Biochemist: The target is a Nostocales protein annotated as containing a tetrapyrrole biosynthesis uroporphyrinogen III synthase domain, and the binder is a nanobody.

The target sequence, possibly just one domain, is: MIAYLLQFAQSKLVQFLGANTNCPSRQQFAPQPFPHREPIKHLLIGSPKAVTSTIHHLHLLGYANVADWSPLLPTDNPDEVMSILTRQILMQ

The starting nanobody, numbered sequentially, is: QLQLVESGGGLVQAGGSMRLSCAASGTSLIYSMGWHRQAPGKQRELVAKIEGGRIIYDDSVKGRFTISRDNTKNTVYLQMNSLKVEDTAVYYCAAEVTSSFLKRYWGQGTQVTVSS

Predicted starting complex, target first:
């Protein structure tokens, strides 16, 4: 209920103010009928050392934090482990 | 191969509670376990899962359903409280296993029917 009232009031203010403005920031309030973000899974598979090294490199590049990756998970290959990262990717 | 055995379904009145359990056997390479449900004429949808130490709930069940896991038994539980007629569905246990990819396995499903 309250969310409807706030959304309705905000819509009325935008109509009133929008008649006299060319502010670029107005474009930032476009309706969002579907998701702006989608998930993507990243799987790193290799020796424990190779997976850990790759996670640290991705951290140094600013792609993801070390803690965002799952623990090193055993696989059906005893020489390999898996680590999983799920990110929300902005869709344009 | 992973085998998933569900138990605990049945008929319950609205406002009631029910607990589902799912036991996994055949491998210890389980990354995630959880529950999906499918109502007649609808697509199967996620209810809750435990994945890499995180718990994820669908918005429609938050605050009413609780998922937990007994790691010593590879068993996941779904405690369903404040049940609604809309929760009527076949509930499927699902698990993801690490291999050269994430492989998903499904249980046979258990019917949950909520009467008004």
């Amino acid at each position: 209920m309250i969310a409807y009232l706030l959304q309705f009031a905000q819509s009325k203010l935008v109509q009133f103010l929008g008649a006299n403005t060319n502010c670029p920031s107005r474009q930032q309030f476009a309706p969002q009928p579907f998701p702006h973000r989608e998930p993507i899974k990243h799987l790193l598979i290799g020796s424990p050392k190779a997976v850990t090294s790759t996670i640290h490199h991705l951290h140094l590049l600013g792609y993801a934090n070390v803690a965002d990756w799952s623990p090193l998970l055993p696989t059906d290959n005893p020489d390999e482990v898996m680590s999983i990262l799920t990110r929300q990717i902005l869709m344009q | 191969q992973l085998q998933l055995v569900e138990s605990g379904g049945g008929l319950v009145q609205a406002g009631g509670s029910m607990r589902l359990s799912c036991a996994a056997s055949g491998t210890s390479l389980i990354y995630s376990m959880g529950w999906h449900r499918q109502a007649p004429g609808k697509q199967r949808e996620l209810v809750a899962k435990i994945e890499g130490g995180r718990i994820i709930y669908d918005d429609s069940v938050k605050g009413r359903f609780t998922i937990s896991r007994d790691n010593t038994k590879n068993t996941v539980y779904l405690q369903m409280n404040s049940l609604k007629v809309e929760d009527t569905a076949v509930y499927y246990c699902a698990a993801e296993v690490t291999s050269s990819f994430l492989k998903r396995y499904w249980g046979q499903g258990t019917q949950v029917t909520v009467s008004s």

Where is the site?

Structural biologist: It spans target strand residues K41, L43, I45, M82, I84 and T86, and loop residues S70, P71 and L73 through D76. All structures and binding effects here are computed, not measured, and may be mistaken.

Biochemist: In the binder, Y31 of CDR1 rests on target L73 and I84, while I55 of CDR2 has no steady contact. T98 of CDR3 lies against target L73 and M82 and hydrogen-bonds to the P74 backbone. Would Y31F+I55T+T98I be worth keeping?

Structural biologist: No, predicted binding declines, and no reliable pose emerges. Losing the hydroxyls at 31 and 98 may matter, but this variant cannot separate the substitutions.

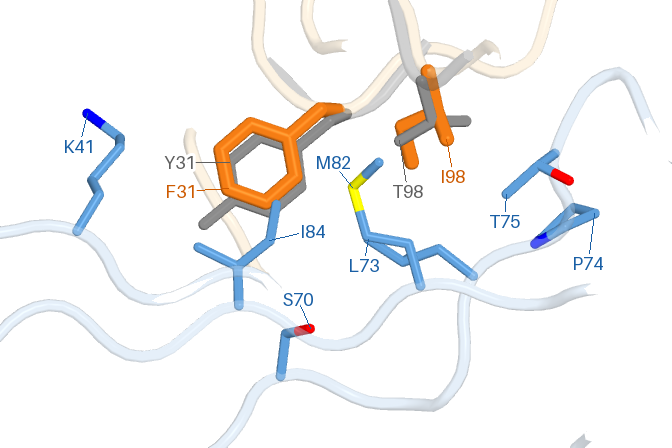
T98I and Y31F are overlaid on the earlier pose near target L73, P74 and I84, with old side chains gray, new ones orange and target residues blue. Throughout, dashed lines are the polar contacts of just the one model drawn; the text goes by what most predictions agree on, which may be fewer bonds.

Biochemist: G52 in CDR2 has no lasting target contact. Does G52L help or hurt?

Structural biologist: Neither, by prediction. The leucine only grazes target S70, apparently adding little, so the starting design remains the baseline.

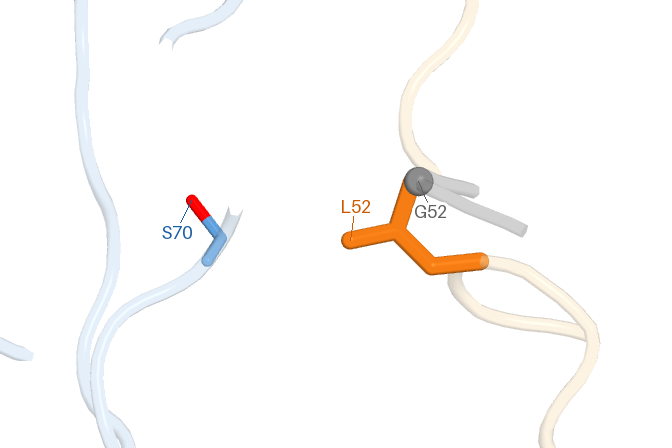
G52L is shown with target S70.

Biochemist: Back to binder Y31, on target L73 and I84. Is Y31I an upgrade?

Structural biologist: No, a predicted downgrade, with the pose uncertain. A shorter, branched side chain probably cannot cover those hydrophobic residues as tyrosine does.

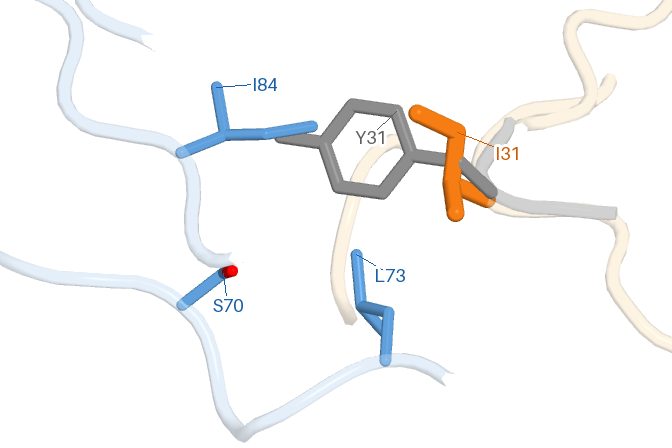
Y31I is overlaid on the earlier pose near target S70, L73 and I84.

Biochemist: Binder L29 in CDR1 sits against target P74, T75 and D76. Y57 in CDR2 makes no steady contact, and F101 in CDR3 brushes target L43 and M82. With L29F+Y57L+F101G, would the complex be more or less stable?

Structural biologist: More stable, as modelled, and this becomes the baseline. F29 settles on target L73 and P74, binder L57 stays unengaged, and G101 skims target L43, I45 and M82. Better aromatic packing at 29 or less crowding at 101 could contribute, though neither is isolated here.

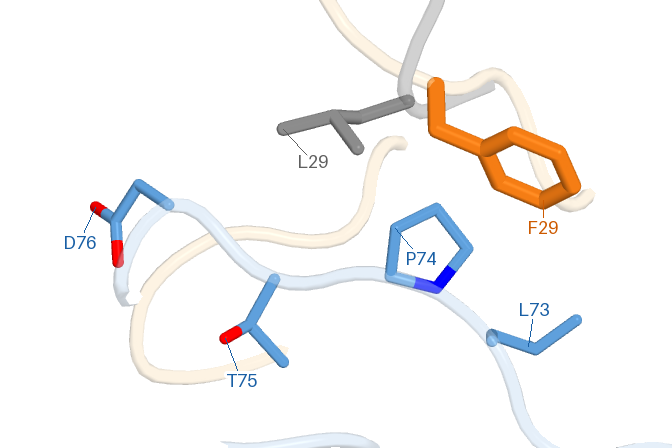
L29F is shown with target L73, P74, T75 and D76.

Biochemist: Explain what G101V does, given that glycine's light contact with target L43, I45 and M82.

Structural biologist: It impairs predicted binding and leaves no dependable pose. Valine may crowd the spot or resist a backbone shape that glycine allows.

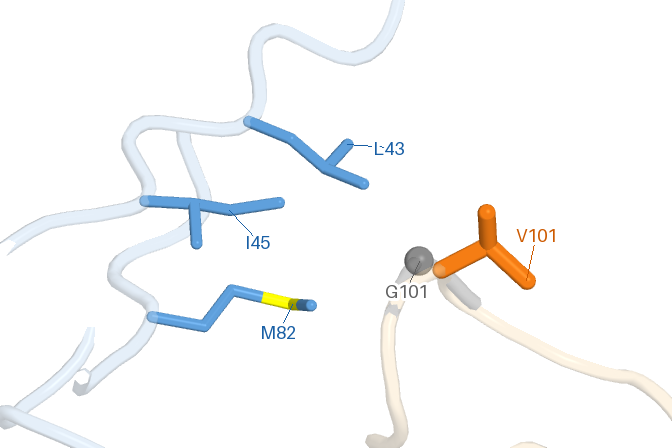
G101V is shown with target L43, I45 and M82.

Biochemist: Binder T98 holds target L73, P74 and M82, S99 brushes target T75, D76 and M82, and G101 skims the strands. Would T98I+S99H+G101V be worth adopting?

Structural biologist: No, computed binding declines sharply, without a credible pose. G101V is already unfavorable alone, and isoleucine cannot make threonine's hydrogen bond, but each substitution's share is unclear.

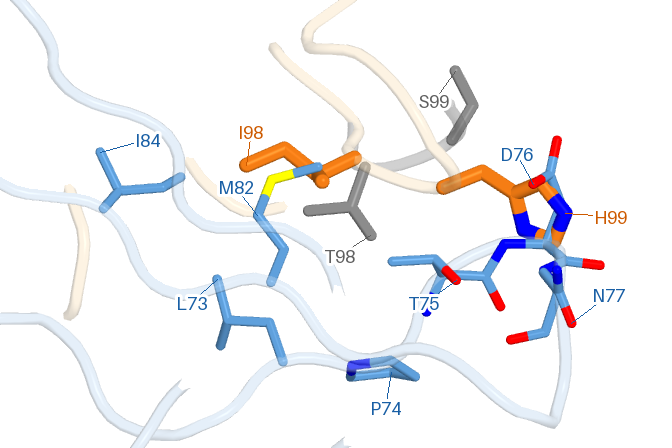
T98I and S99H are overlaid on the earlier pose near target L73, P74, D76 and M82.

Biochemist: T98S keeps a hydroxyl where threonine bonds to target P74 and meets L73 and M82. Does it help or hurt?

Structural biologist: It hurts badly in the prediction, and the binder cannot be placed with confidence. Serine lacks only a methyl group, which suggests that this methyl supplies packing or orients the hydroxyl.

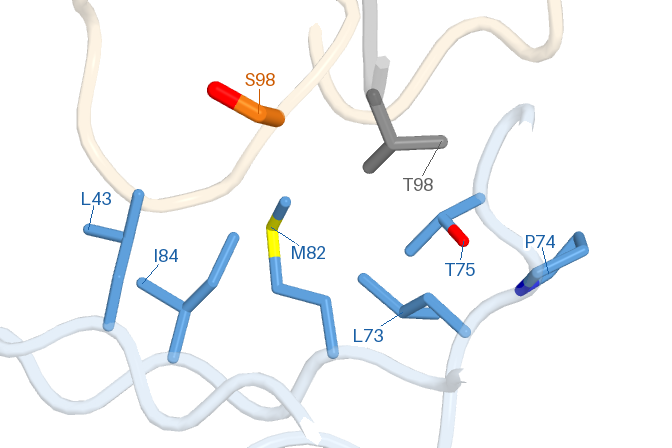
T98S is overlaid on the earlier pose near target L73, P74 and M82.

Biochemist: S100 in CDR3 lightly touches target I45 and D76. Is S100F an upgrade?

Structural biologist: No, a large predicted downgrade, with no trustworthy pose. There may be too little room for a ring.

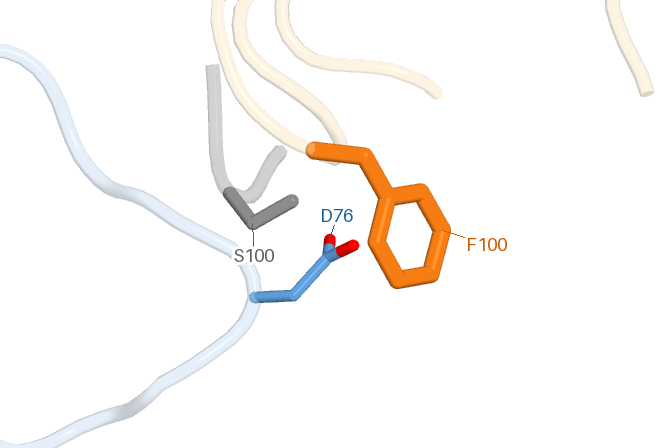
S100F is shown with target D76.

Biochemist: S28 in CDR1 has no regular partner on the target. Would S28G make the complex more or less stable?

Structural biologist: More stable, by prediction, so it joins the baseline. Glycine has no steady partner either, so contacts don't explain the gain. Its flexibility might help seat neighboring F29.

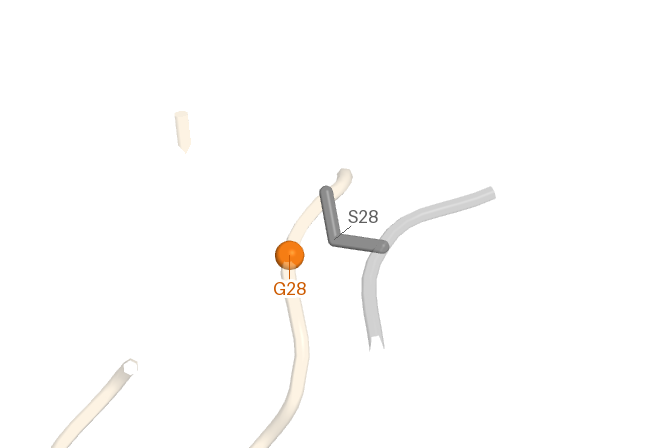
S28G is shown with no target residue close enough to draw.

Biochemist: Explain what S100N does at the binder serine bordering target I45 and D76.

Structural biologist: It impairs modelled binding. Asparagine only grazes D76, and binder S99 loses a hydrogen bond to that aspartate. Even a modest, polar enlargement seems to disturb the loop.

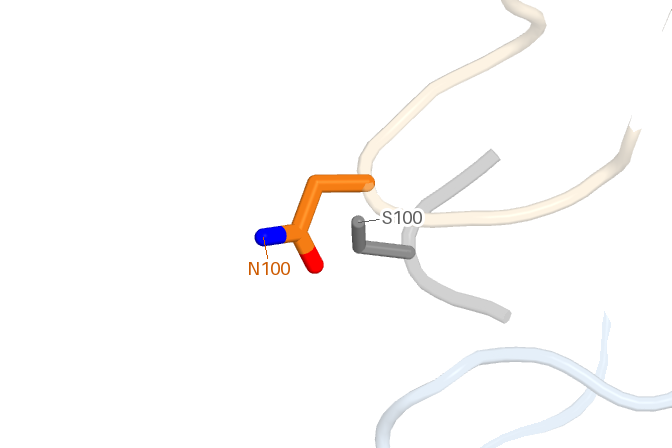
S100N is shown with no target residue in drawing range.

Biochemist: E96 in CDR3 forms a salt bridge with target K41. Would E96Y be worth keeping?

Structural biologist: No, expected binding falls steeply, and the pose is unresolved. Tyrosine removes the negative charge, probably costly because binder K49 also places a positive charge near target K41.

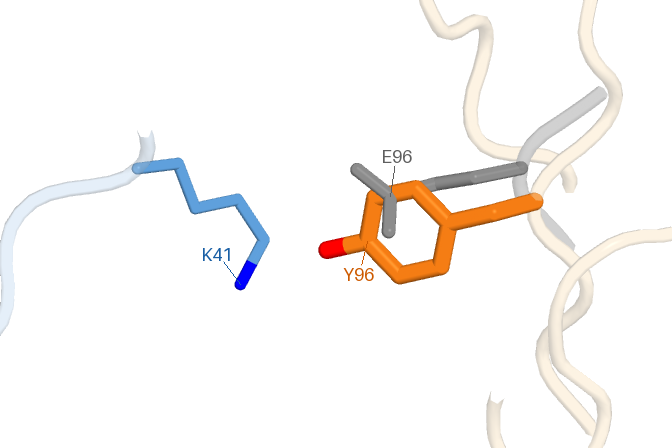
E96Y is shown with target K41.

Biochemist: Binder F29 covers target L73 and P74, E51 in CDR2 forms a salt bridge with target K41, and binder T98 engages target L73, P74 and M82. Does F29M+E51R+T98N help or hurt?

Structural biologist: It hurts predicted binding greatly, leaving no convincing pose. Charge reversal beside K41 and altered packing around L73 are plausible causes, but cannot be told apart.

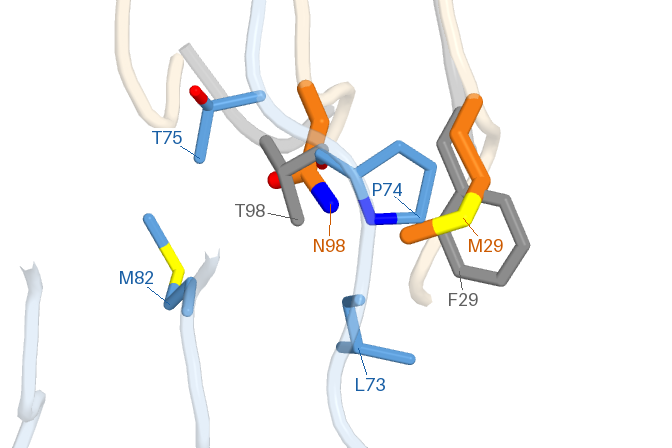
T98N and F29M are overlaid on the earlier pose near target L73, P74 and M82.

Biochemist: Returning to binder S100, at the edge of target I45 and D76, is S100W an upgrade?

Structural biologist: No, a severe downgrade as computed, with no settled pose. Together with phenylalanine and asparagine, tryptophan points to a size limit here.

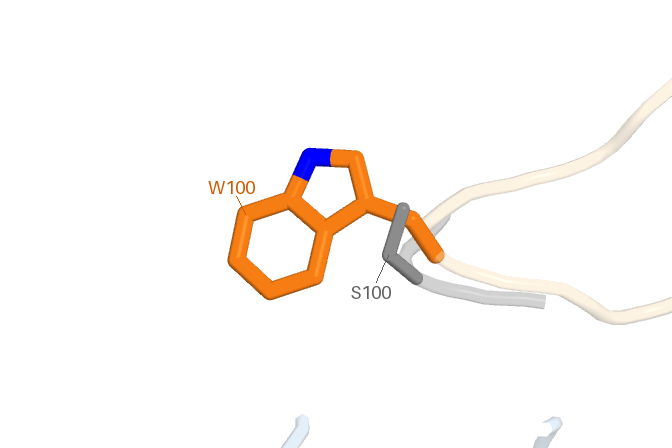
S100W is shown with no target residue near enough to include.

Biochemist: If T98R replaced the threonine against target L73, P74 and M82, would the complex be more or less stable?

Structural biologist: Far less stable, by prediction, and its placement is uncertain. Long, charged arginine likely suits neither the hydrophobic patch nor the close backbone hydrogen bond.

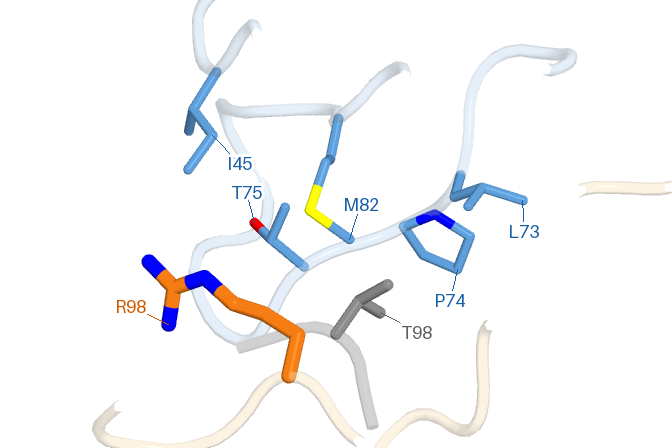
T98R is shown with target I45, L73, P74, T75 and M82.

Biochemist: Explain what G101L does where glycine skims target L43, I45 and M82.

Structural biologist: It impairs predicted binding. Leucine touches the same residues just as lightly, while binder S99 loses its bond to target D76 and binder L102 its packing against target M82. The bulk seems to shift CDR3 for nothing in return.

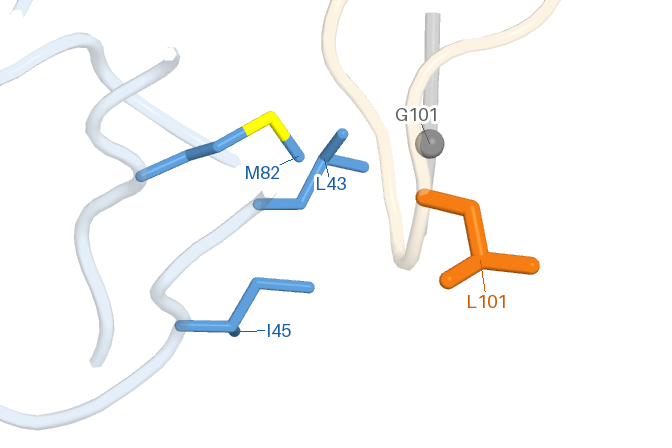
G101L is shown with target L43, I45 and M82.

Biochemist: Binder G52 still lacks a steady contact. Would G52L be worth adopting on the present baseline?

Structural biologist: Yes, modelled binding improves, and it is carried forward. Leucine now brushes target P71 and L73 as well as S70, although the binder again loses the S99 bond and the L102 contact with target M82. The substitutions adopted since the earlier G52L variant may position it better.

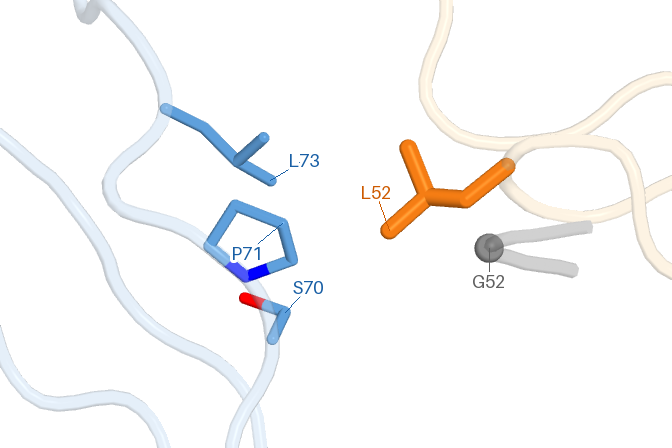
G52L is shown with target S70, P71 and L73.

Biochemist: Binder F29 lies on target L73 and P74. Does the reversion F29L help or hurt?

Structural biologist: It hurts predicted binding considerably. Leucine meets the same residues, but binder R104 now approaches the like-charged target K41. The broader ring probably packs better and may keep the binder favorably oriented.

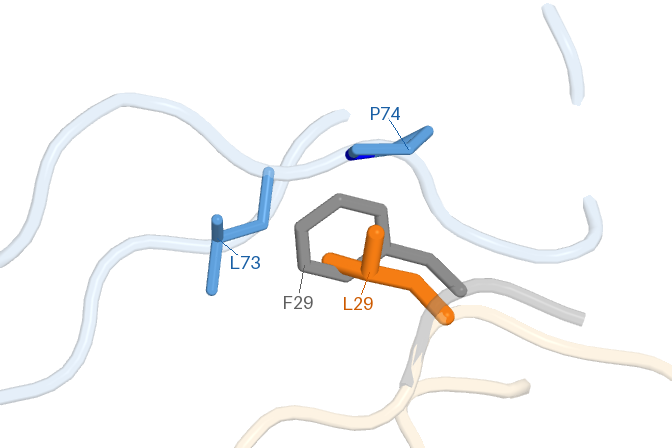
F29L is shown with target L73 and P74.

Biochemist: G53 in CDR2 makes no persistent target contact. Is G53D an upgrade?

Structural biologist: Yes, a predicted upgrade, and it enters the baseline. Aspartate gains no steady contact that would explain this. An effect on loop shape or overall charge is only a guess.

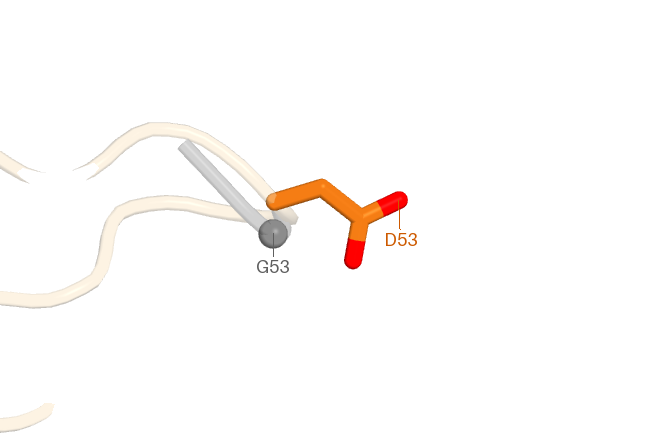
G53D is shown with no target residue close enough to draw.

Biochemist: Which design is best overall?

Structural biologist: The one carrying S28G+L29F+G52L+G53D+Y57L+F101G, which is predicted to bind far better than the start and has a confidently modelled interface.

Its sequence is: QLQLVESGGGLVQAGGSMRLSCAASGTGFIYSMGWHRQAPGKQRELVAKIELDRIILDDSVKGRFTISRDNTKNTVYLQMNSLKVEDTAVYYCAAEVTSSGLKRYWGQGTQVTVSS

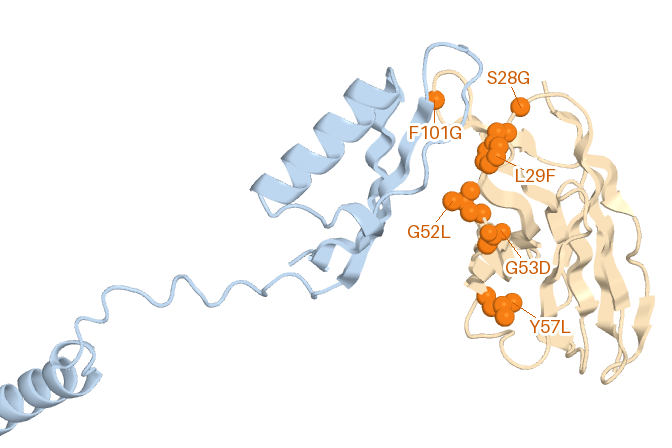
The whole final complex shows the target in pale blue, the binder in pale orange and side chains that differ from the start as orange spheres.

Biochemist: What does this target want from a binder?

Structural biologist: The predictions favor hydrophobic cover around target L73. The binder provides it with aromatic F29 and Y31, which also reach target P74 and I84 respectively, and with L52. Position 98 prefers threonine, which combines packing on target L73 and M82 with a hydrogen bond to the P74 backbone.

At target K41, they favor an acidic partner, binder E96, while binder L102 rests against target K41 and I84. Small residues suit binder positions 100 and 101: serine, which ends up in a backbone hydrogen bond with target D76, and glycine. Binder G28 and D53 are favored without steady contacts.

The predictions argue against replacing binder T98, swapping the rings at 29 or 31 for aliphatic side chains, enlarging 100 or 101, or removing negative charge near target K41.